# Mutating a minibinder against DNA polymerase III subunit theta

Target, DNA polymerase III subunit theta from Serratia: MSLYYRGYSGNYVGKLHADIAASCVAGKERLNLPVTPALVEAEQPEHLRRYFKQRLEHYRQVAQRLPPEKING

Starting binder, 88 residues: SLRERRRAERRILHRLRGNEFVVAVVREFIEDVSRNMASEEDFHRELALAFRKLAKRTHDPKIKRALEELVEESLRDAEAARRAKAAA

Predicted complex (target, then binder):
């Protein structure tokens, strides 16, 4: 079993990496920190760029649905 | 077990509760790993990998430190799960 980790395929690792990269772009955008999404997309393998863009849009929507802290001020 | 995974999830998210965006992201990662990993050892090992990768990209030093601590805790939990299975 240790020779065949199904959750450890090259596609899974690539998707995890792309997913994390997308979340970090959206996180930086939320904090108004410098980030260039097109450069991060270009760093992704070609076959994961559509997936990366889908996850980036997802995390942008997550960030929009999380309002600033509810503390009046 | 599923109960233990939910308990671990609550502990992890509580550690990160100061950043709502990171909490939402990590919740999705935990649920995805739980769906894809059958064994408790693999569940915790994959979480450790995700936390390490996220920590490397995290700008906030407080969140980065919390994620790095979670890497070590997840590896300990994976080892504990391996030992518990071997003892059963």
């Amino acid at each position: 079993m240790s020779l065949y980790y199904r959750g450890y395929s090259g596609n899974y690792v690539g998707k995890l990496h792309a997913d994390i990269a997308a979340s970090c772009v959206a996180g930086k955008e939320r904090l108004n920190l410098p980030v260039t999404p097109a450069l991060v997309e270009a760093e992704q393998p070609e076959h994961l760029r559509r997936y990366f863009k889908q996850r980036l849009e997802h995390y942008r929507q997550v960030a929009q649905r999380l309002p600033p802290e509810k503390i009046n001020g | 077990s599923l109960r233990e995974r939910r308990r671990a999830e609550r502990r992890i998210l509580h550690r990160l509760r100061g950043n709502e965006f990171v909490v939402a992201v990590v919740r999705e990662f935990i649920e995805d790993v739980s769906r894809n990993m059958a064994s408790e050892e693999d569940f915790h090992r994959e979480l450790a990998l995700a936390f390490r990768k996220l920590a490397k990209r995290t700008h906030d030093p407080k969140i980065k430190r919390a994620l790095e601590e979670l890497v070590e805790e997840s590896l300990r939990d994976a080892e504990a799960a391996r030992r518990a299975k071997a003892a059963a």

The site was mostly helical. On binder helix 2, Phe21 lay among target Ser23, Ala26, Gly27, Arg30, Tyr59, Val62, Ala63 and Leu66, while Glu28 formed a salt bridge with target Arg55. Binder Phe29 and helix 3 covered the area around target Ile20.

All structures and binding effects here were computed, with nothing measured experimentally. Each step mutated the best binder so far, called the template, and was compared with it.

## Step 1: Asp42 to Thr, Leu54 to Asn

On helix 3, Asp42 grazed target Tyr5, and Leu54 lightly touched target Ile20, Ser23 and Cys24. The double mutant ranked far worse and could not be placed reliably. A polar Asn may have disrupted hydrophobic packing, although neither mutation was tested alone.

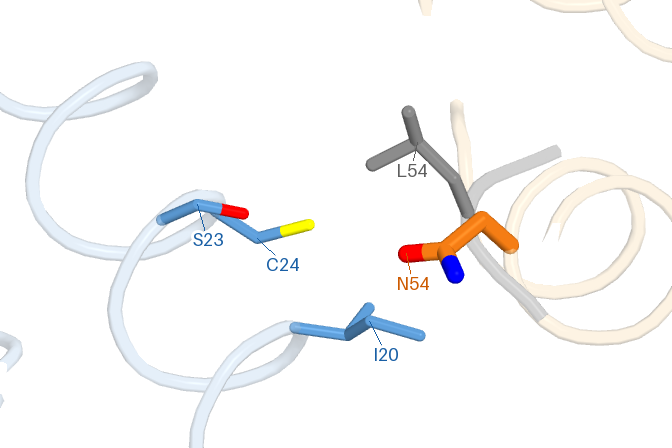
Leu54 to Asn, overlaid on the earlier pose, with the old side chain gray, the new one orange, and target Ile20, Ser23 and Cys24 blue. The close-ups each come from a single predicted structure, whose polar contacts are dashed; some don't hold up in repeat predictions, and the text doesn't count them.

## Step 2: Val33 to Met

Val33, on helix 2, made only glancing contact with target Tyr12. Met was computed to be unfavorable and left the binding pose uncertain. Its longer, unbranched side chain may have fitted poorly here.

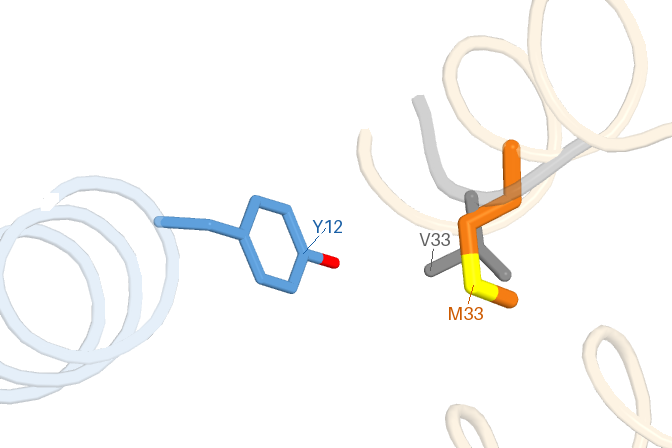
Val33 to Met, overlaid on the earlier pose near target Tyr12.

## Step 3: Glu20 to Arg, Ala24 to Tyr

On helix 2, Glu20 rested against target Leu66, and Ala24 just reached target Val62 and Leu66. The pair ranked better and became the template. Arg20 lay against target Pro67 and used its backbone to hydrogen-bond with target Glu69, while Tyr24 covered target Val62. The added ring surface could have helped, as could removing a negative charge near that glutamate.

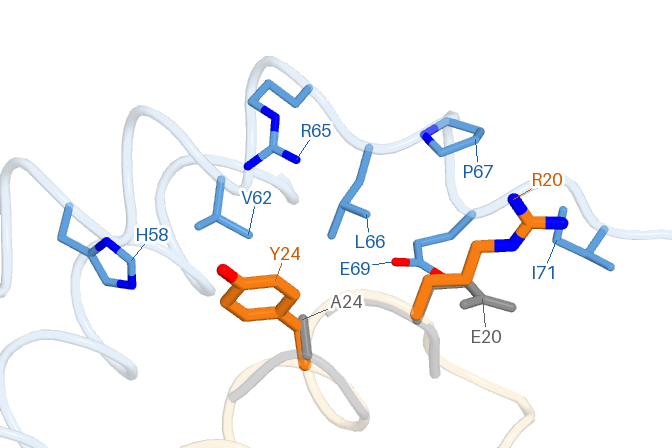
Glu20 to Arg and Ala24 to Tyr, with target Val62, Leu66, Pro67 and Glu69.

## Step 4: Phe21 to Lys, Val25 to Leu

Phe21 occupied the patch around target Ala26, Tyr59 and Leu66, and its helix 2 neighbor Val25 met target Ser23 and Tyr59. This variant ranked far worse, with no dependable pose. Burying a charge in a largely nonpolar patch was a plausible cause, but crowding by Leu could also have contributed.

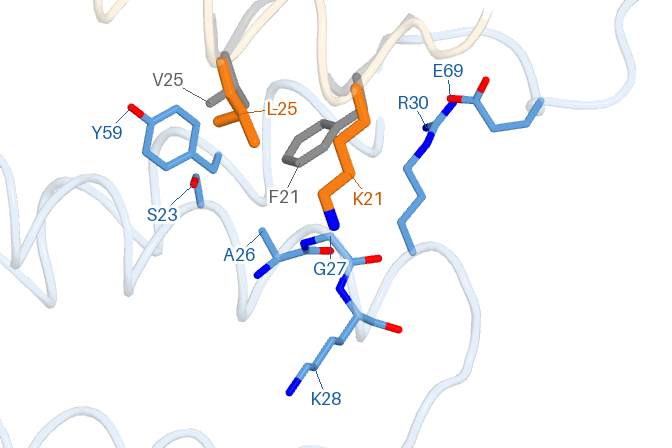
Phe21 to Lys and Val25 to Leu, overlaid on the earlier pose near target Ser23, Ala26 and Tyr59.

## Step 5: Ala50 to Glu

Ala50, on helix 3, brushed target Leu16 and Ile20. Glu was computed to be strongly unfavorable, and no convincing complex emerged. A carboxylate beside these hydrophobic residues would probably shed water without gaining a polar partner.

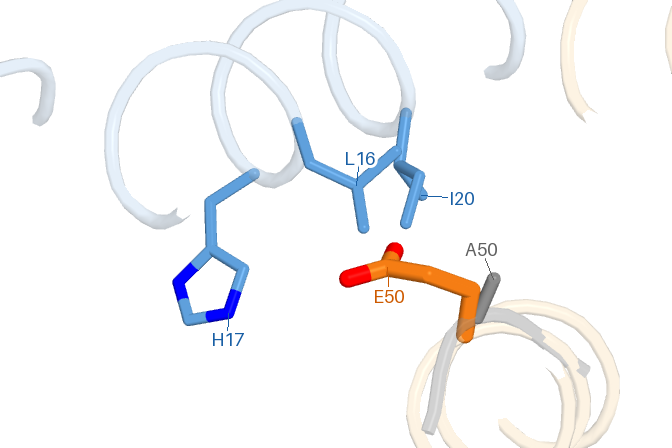
Ala50 to Glu, overlaid on the earlier pose near target Leu16, His17 and Ile20.

## Step 6: Phe21 to Trp, Tyr24 to Arg

Both original rings touched target Val62, with Phe21 extending across to target Ala26 and Gly27. Together the mutations ranked far worse, and the binder's placement became uncertain. The bulkier Trp, the loss of the Tyr ring, or both may have been responsible.

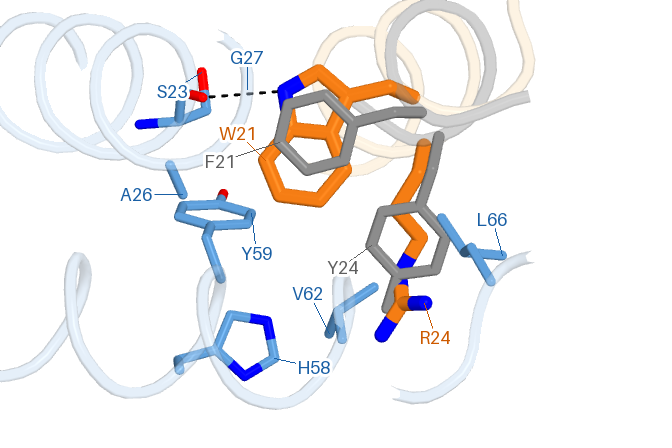
Phe21 to Trp and Tyr24 to Arg, with target Ala26, Tyr59, Val62 and Leu66.

## Step 7: Lys53 to Val

Lys53, on helix 3, lay against target His17 and Ile20. Val ranked better and was carried forward. It kept the same partners, so the gain may have come from covering them with a compact, uncharged side chain that had less flexibility to lose.

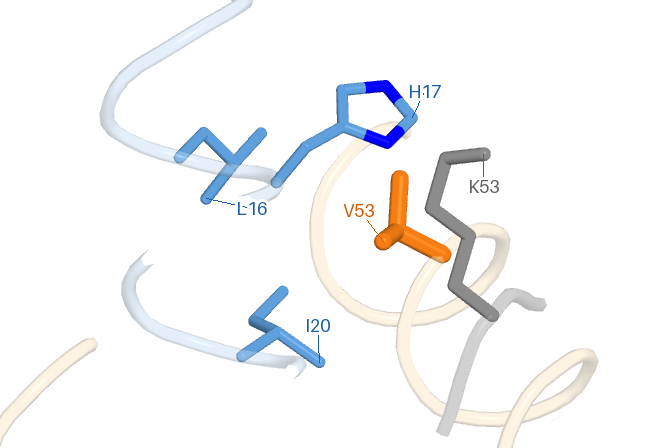
Lys53 to Val, with target Leu16, His17 and Ile20.

## Step 8: Asp42 to Ala

Asp42 had no persistent target contact in this template. The Ala variant ranked about the same and was not kept. Ala found no steady partner either, and the loss of a hydrogen bond from binder Arg20 to the backbone of target Pro68 carried no apparent cost.

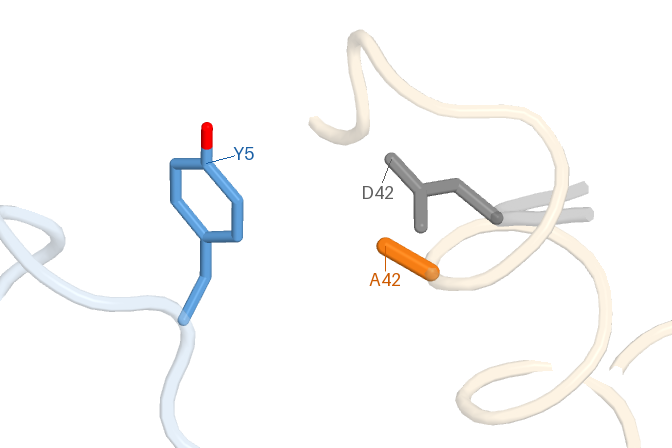
Asp42 to Ala, with target Tyr5.

## Step 9: Glu46 to Asp, Arg57 to Met

On helix 3, Glu46 touched and hydrogen-bonded to target Tyr12. Arg57 lay across target Ala21 and Cys24 and formed a salt bridge with target Glu43. The ranking hardly moved, so the template stayed. Asp46 kept the Tyr12 contacts and paired with target Arg6, while Met57 gave up its salt bridge and added target Ile20. These changes may have offset each other.

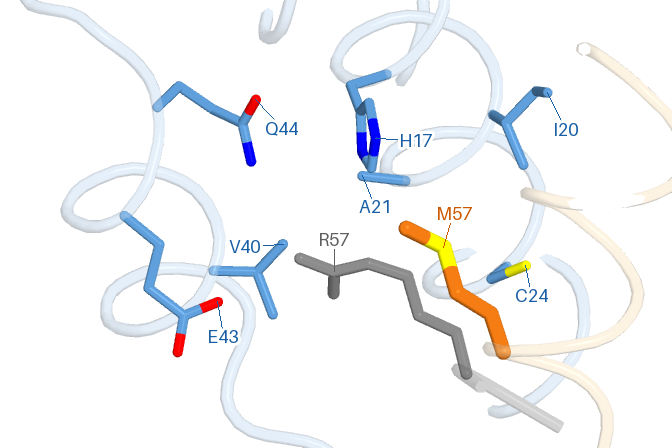
Arg57 to Met, with target Ile20, Ala21, Cys24 and Glu43.

## Step 10: Phe21 to Leu

Phe21 spanned the broad patch that included target Ser23, Arg30, Tyr59 and Val62. Leu was computed to be roughly neutral, and Phe was retained. Only target Ala26 and Leu66 remained in close contact, suggesting that hydrophobic character mattered more here than the ring's full reach.

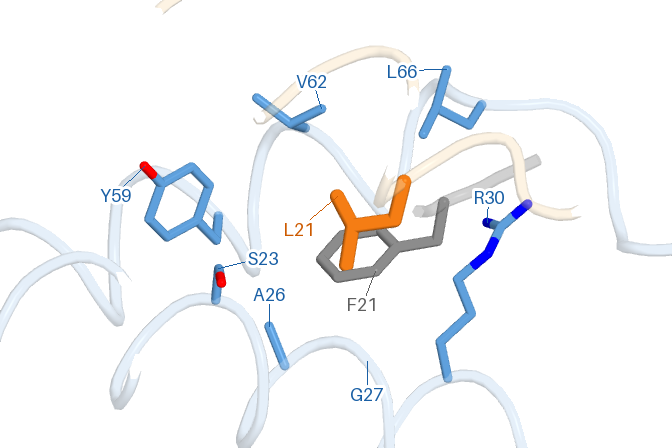
Phe21 to Leu, with target Ala26, Arg30, Tyr59 and Leu66.

## Step 11: Arg20 to Pro

Arg20 leaned on target Pro67 and hydrogen-bonded to the backbone of target Pro68. The mutation ranked worse. Pro20 only skimmed target Arg30, Leu66 and Glu69, probably lacking the reach and hydrogen-bond donors to engage this loop.

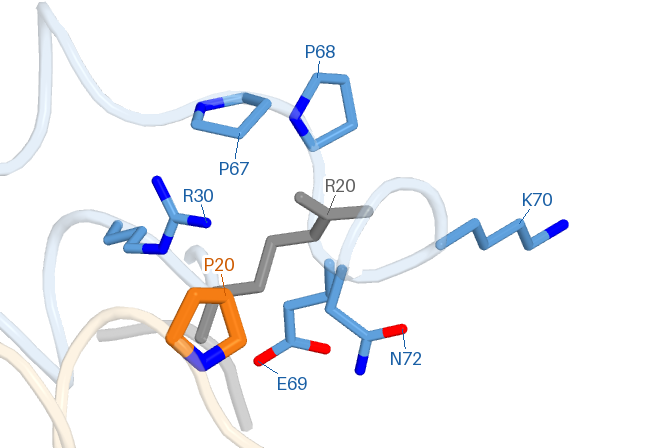
Arg20 to Pro, with target Arg30, Pro67, Pro68 and Glu69.

## Step 12: Arg20 to Pro, Asn36 to Glu

Arg20 held the same target loop, while Asn36, at the far end of helix 2, grazed target Leu3. This combination was computed to be unfavorable. Glu36 settled against target Tyr4, but Pro20 made only faint contact with target Arg30, Leu66 and Pro67. Given step 11, the proline was the likely liability.

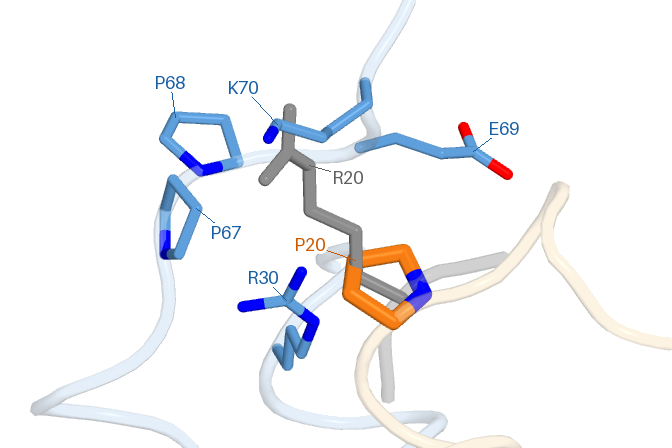
Arg20 to Pro, with target Arg30 and Pro67 through Lys70.

## Step 13: Leu49 to Ser

Leu49, on helix 3, sat against target Leu16. Ser ranked level with the template and was not adopted. It lost that contact and merely brushed target His17, so the original packing apparently contributed little.

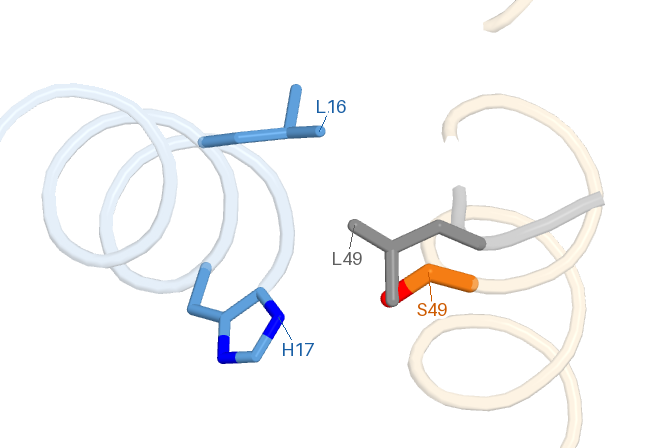
Leu49 to Ser, with target Leu16 and His17.

## Step 14: Val53 to Tyr

Val53 covered target His17 and Ile20. With Tyr there, the design ranked worse. The ring met the same residues, but binder Arg20 lost its hydrogen bond to target Pro68. That loss had been harmless in step 8, making excess bulk at position 53 the likelier explanation.

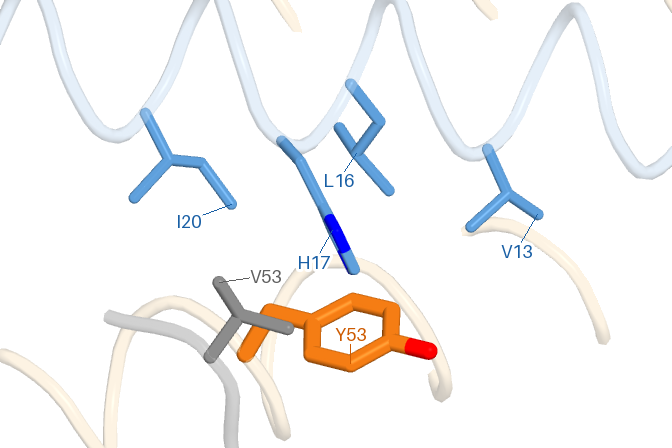
Val53 to Tyr, with target Val13, Leu16, His17 and Ile20.

## Step 15: Asn19 to Ser

Asn19, in the loop before helix 2, had marginal contact with target Glu69. The mutation was computed to make little difference and was left out. Ser had no lasting target partner, consistent with a peripheral position.

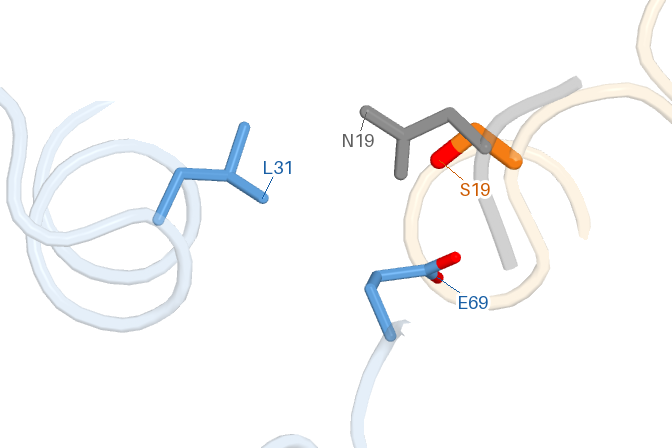
Asn19 to Ser, with target Leu31 and Glu69.

## Step 16: Ala50 to Leu

Ala50 still sat just within reach of target Leu16 and Ile20. Leu was computed to be favorable and joined the template. It touched the same residues only lightly, so the contacts did not explain the gain. Taken with the Glu result, it suggested a preference for a larger nonpolar side chain.

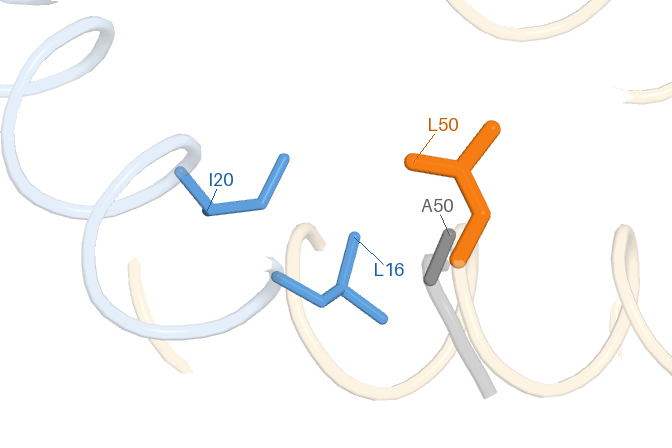
Ala50 to Leu, with target Leu16 and Ile20.

## Step 17: Phe21 to Trp, Arg57 to Phe

Phe21 filled its patch around target Ala26 and Tyr59, and Arg57 contacted target Ile20, Ala21 and Cys24. The pair ranked worse. Trp21 kept the packing partners and hydrogen-bonded to the backbone of target Ser23, but lost the backbone bond to target Glu69. Phe57 added target His17.

Elsewhere, binder Asn36 and Leu49 gained target Tyr4 and Tyr12, respectively, while binder Val25 lost target Tyr59. The new rings may have shifted the binder into a poorer fit despite the added contacts.

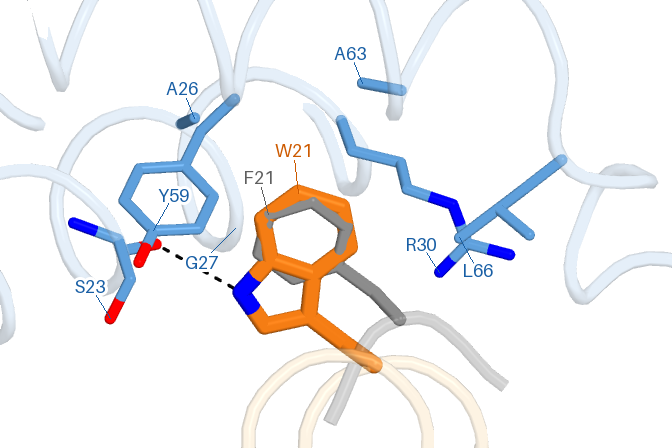
Phe21 to Trp, with target Ser23, Ala26, Tyr59 and Leu66.

## Step 18: Val33 to Ile, Glu46 to Met

Val33 had no stable target contact in this template, and Glu46 touched and hydrogen-bonded to target Tyr12. The variant ranked better, and both mutations were kept. Ile33 grazed target Tyr12, while Met46 nestled among target Tyr4, Tyr12 and Leu16, a patch that plausibly suited a flexible nonpolar chain.

Binder Asp32 and Asn36 also engaged target Tyr12, and binder Phe29 replaced Phe21 against target Ser23. Binder Leu49 and Arg57 lost target Leu16 and Ile20, respectively. Neither mutation could be credited alone.

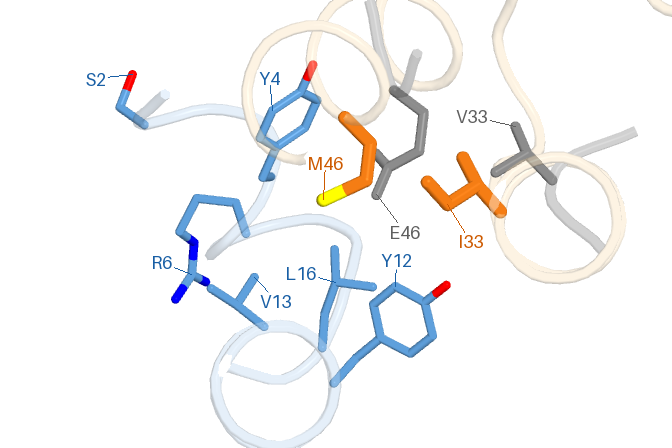
Val33 to Ile and Glu46 to Met, with target Tyr4, Tyr12 and Leu16.

## Step 19: Met37 to Phe

Met37, in the loop between helices 2 and 3, rested on target Tyr8 and Tyr12. Phe left the ranking essentially unchanged, so Met stayed. The ring reached the same tyrosines and apparently offered no net advantage. Binder Tyr24 lost a hydrogen bond to target Arg65, and binder Met46 lost contact with target Leu16.

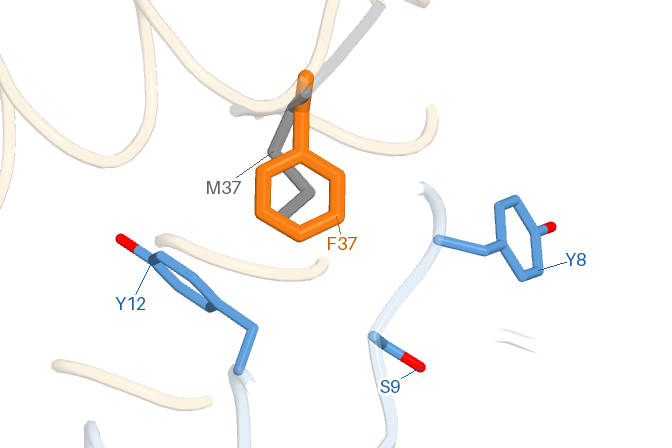
Met37 to Phe, with target Tyr8, Ser9 and Tyr12.

## The final design

The best design was the template from step 18: SLRERRRAERRILHRLRGNRFVVYVVREFIEDISRNMASEEDFHRMLALLFRVLAKRTHDPKIKRALEELVEESLRDAEAARRAKAAA

It carried Glu20 to Arg, Ala24 to Tyr, Val33 to Ile, Glu46 to Met, Ala50 to Leu and Lys53 to Val. It ranked far better than the start, and its interface was predicted with confidence.

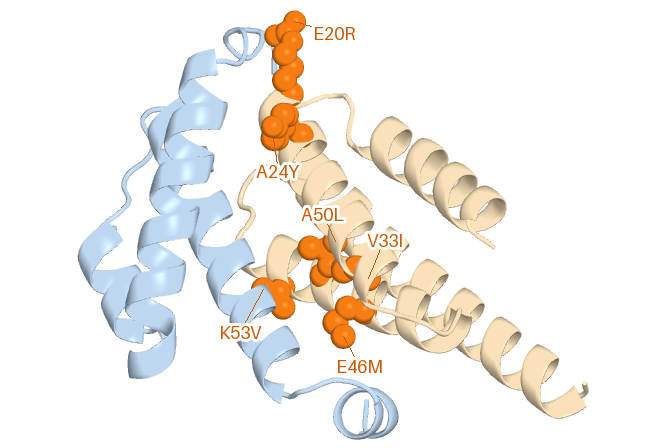
The final complex, with the target pale blue, the binder pale orange, and side chains that differ from the start as orange spheres.

## What this target wants from a binder

The predictions favored nonpolar side chains along the target helix bearing Tyr12, Leu16 and Ile20. On the binder, that meant Leu50, a compact Val53, and Met46 together with Ile33, alongside the original Phe29 and Leu54. Around target Tyr59, Val62 and Leu66, they favored Phe or Leu at binder position 21, next to Val25. Binder Arg20 and Tyr24 were favored as a pair, extending the interface to the target's Pro67 loop.

Polar contacts completed the modelled interface: binder Glu28 with target Arg55 and His58, binder Asp32 with target Tyr12, and binder Arg57 with target Glu43. Their individual value was not isolated. Binder positions 19, 37, 42 and 49 each tolerated the single substitution tried.

The predictions argued against Glu at binder position 50, Pro at 20, Met at 33 and Tyr at 53. Lys or Trp at 21 and Asn at 54 were also suspect, though seen only in double mutants. Overall, matching side-chain size and polarity to the local surface was a better guide than adding contacts.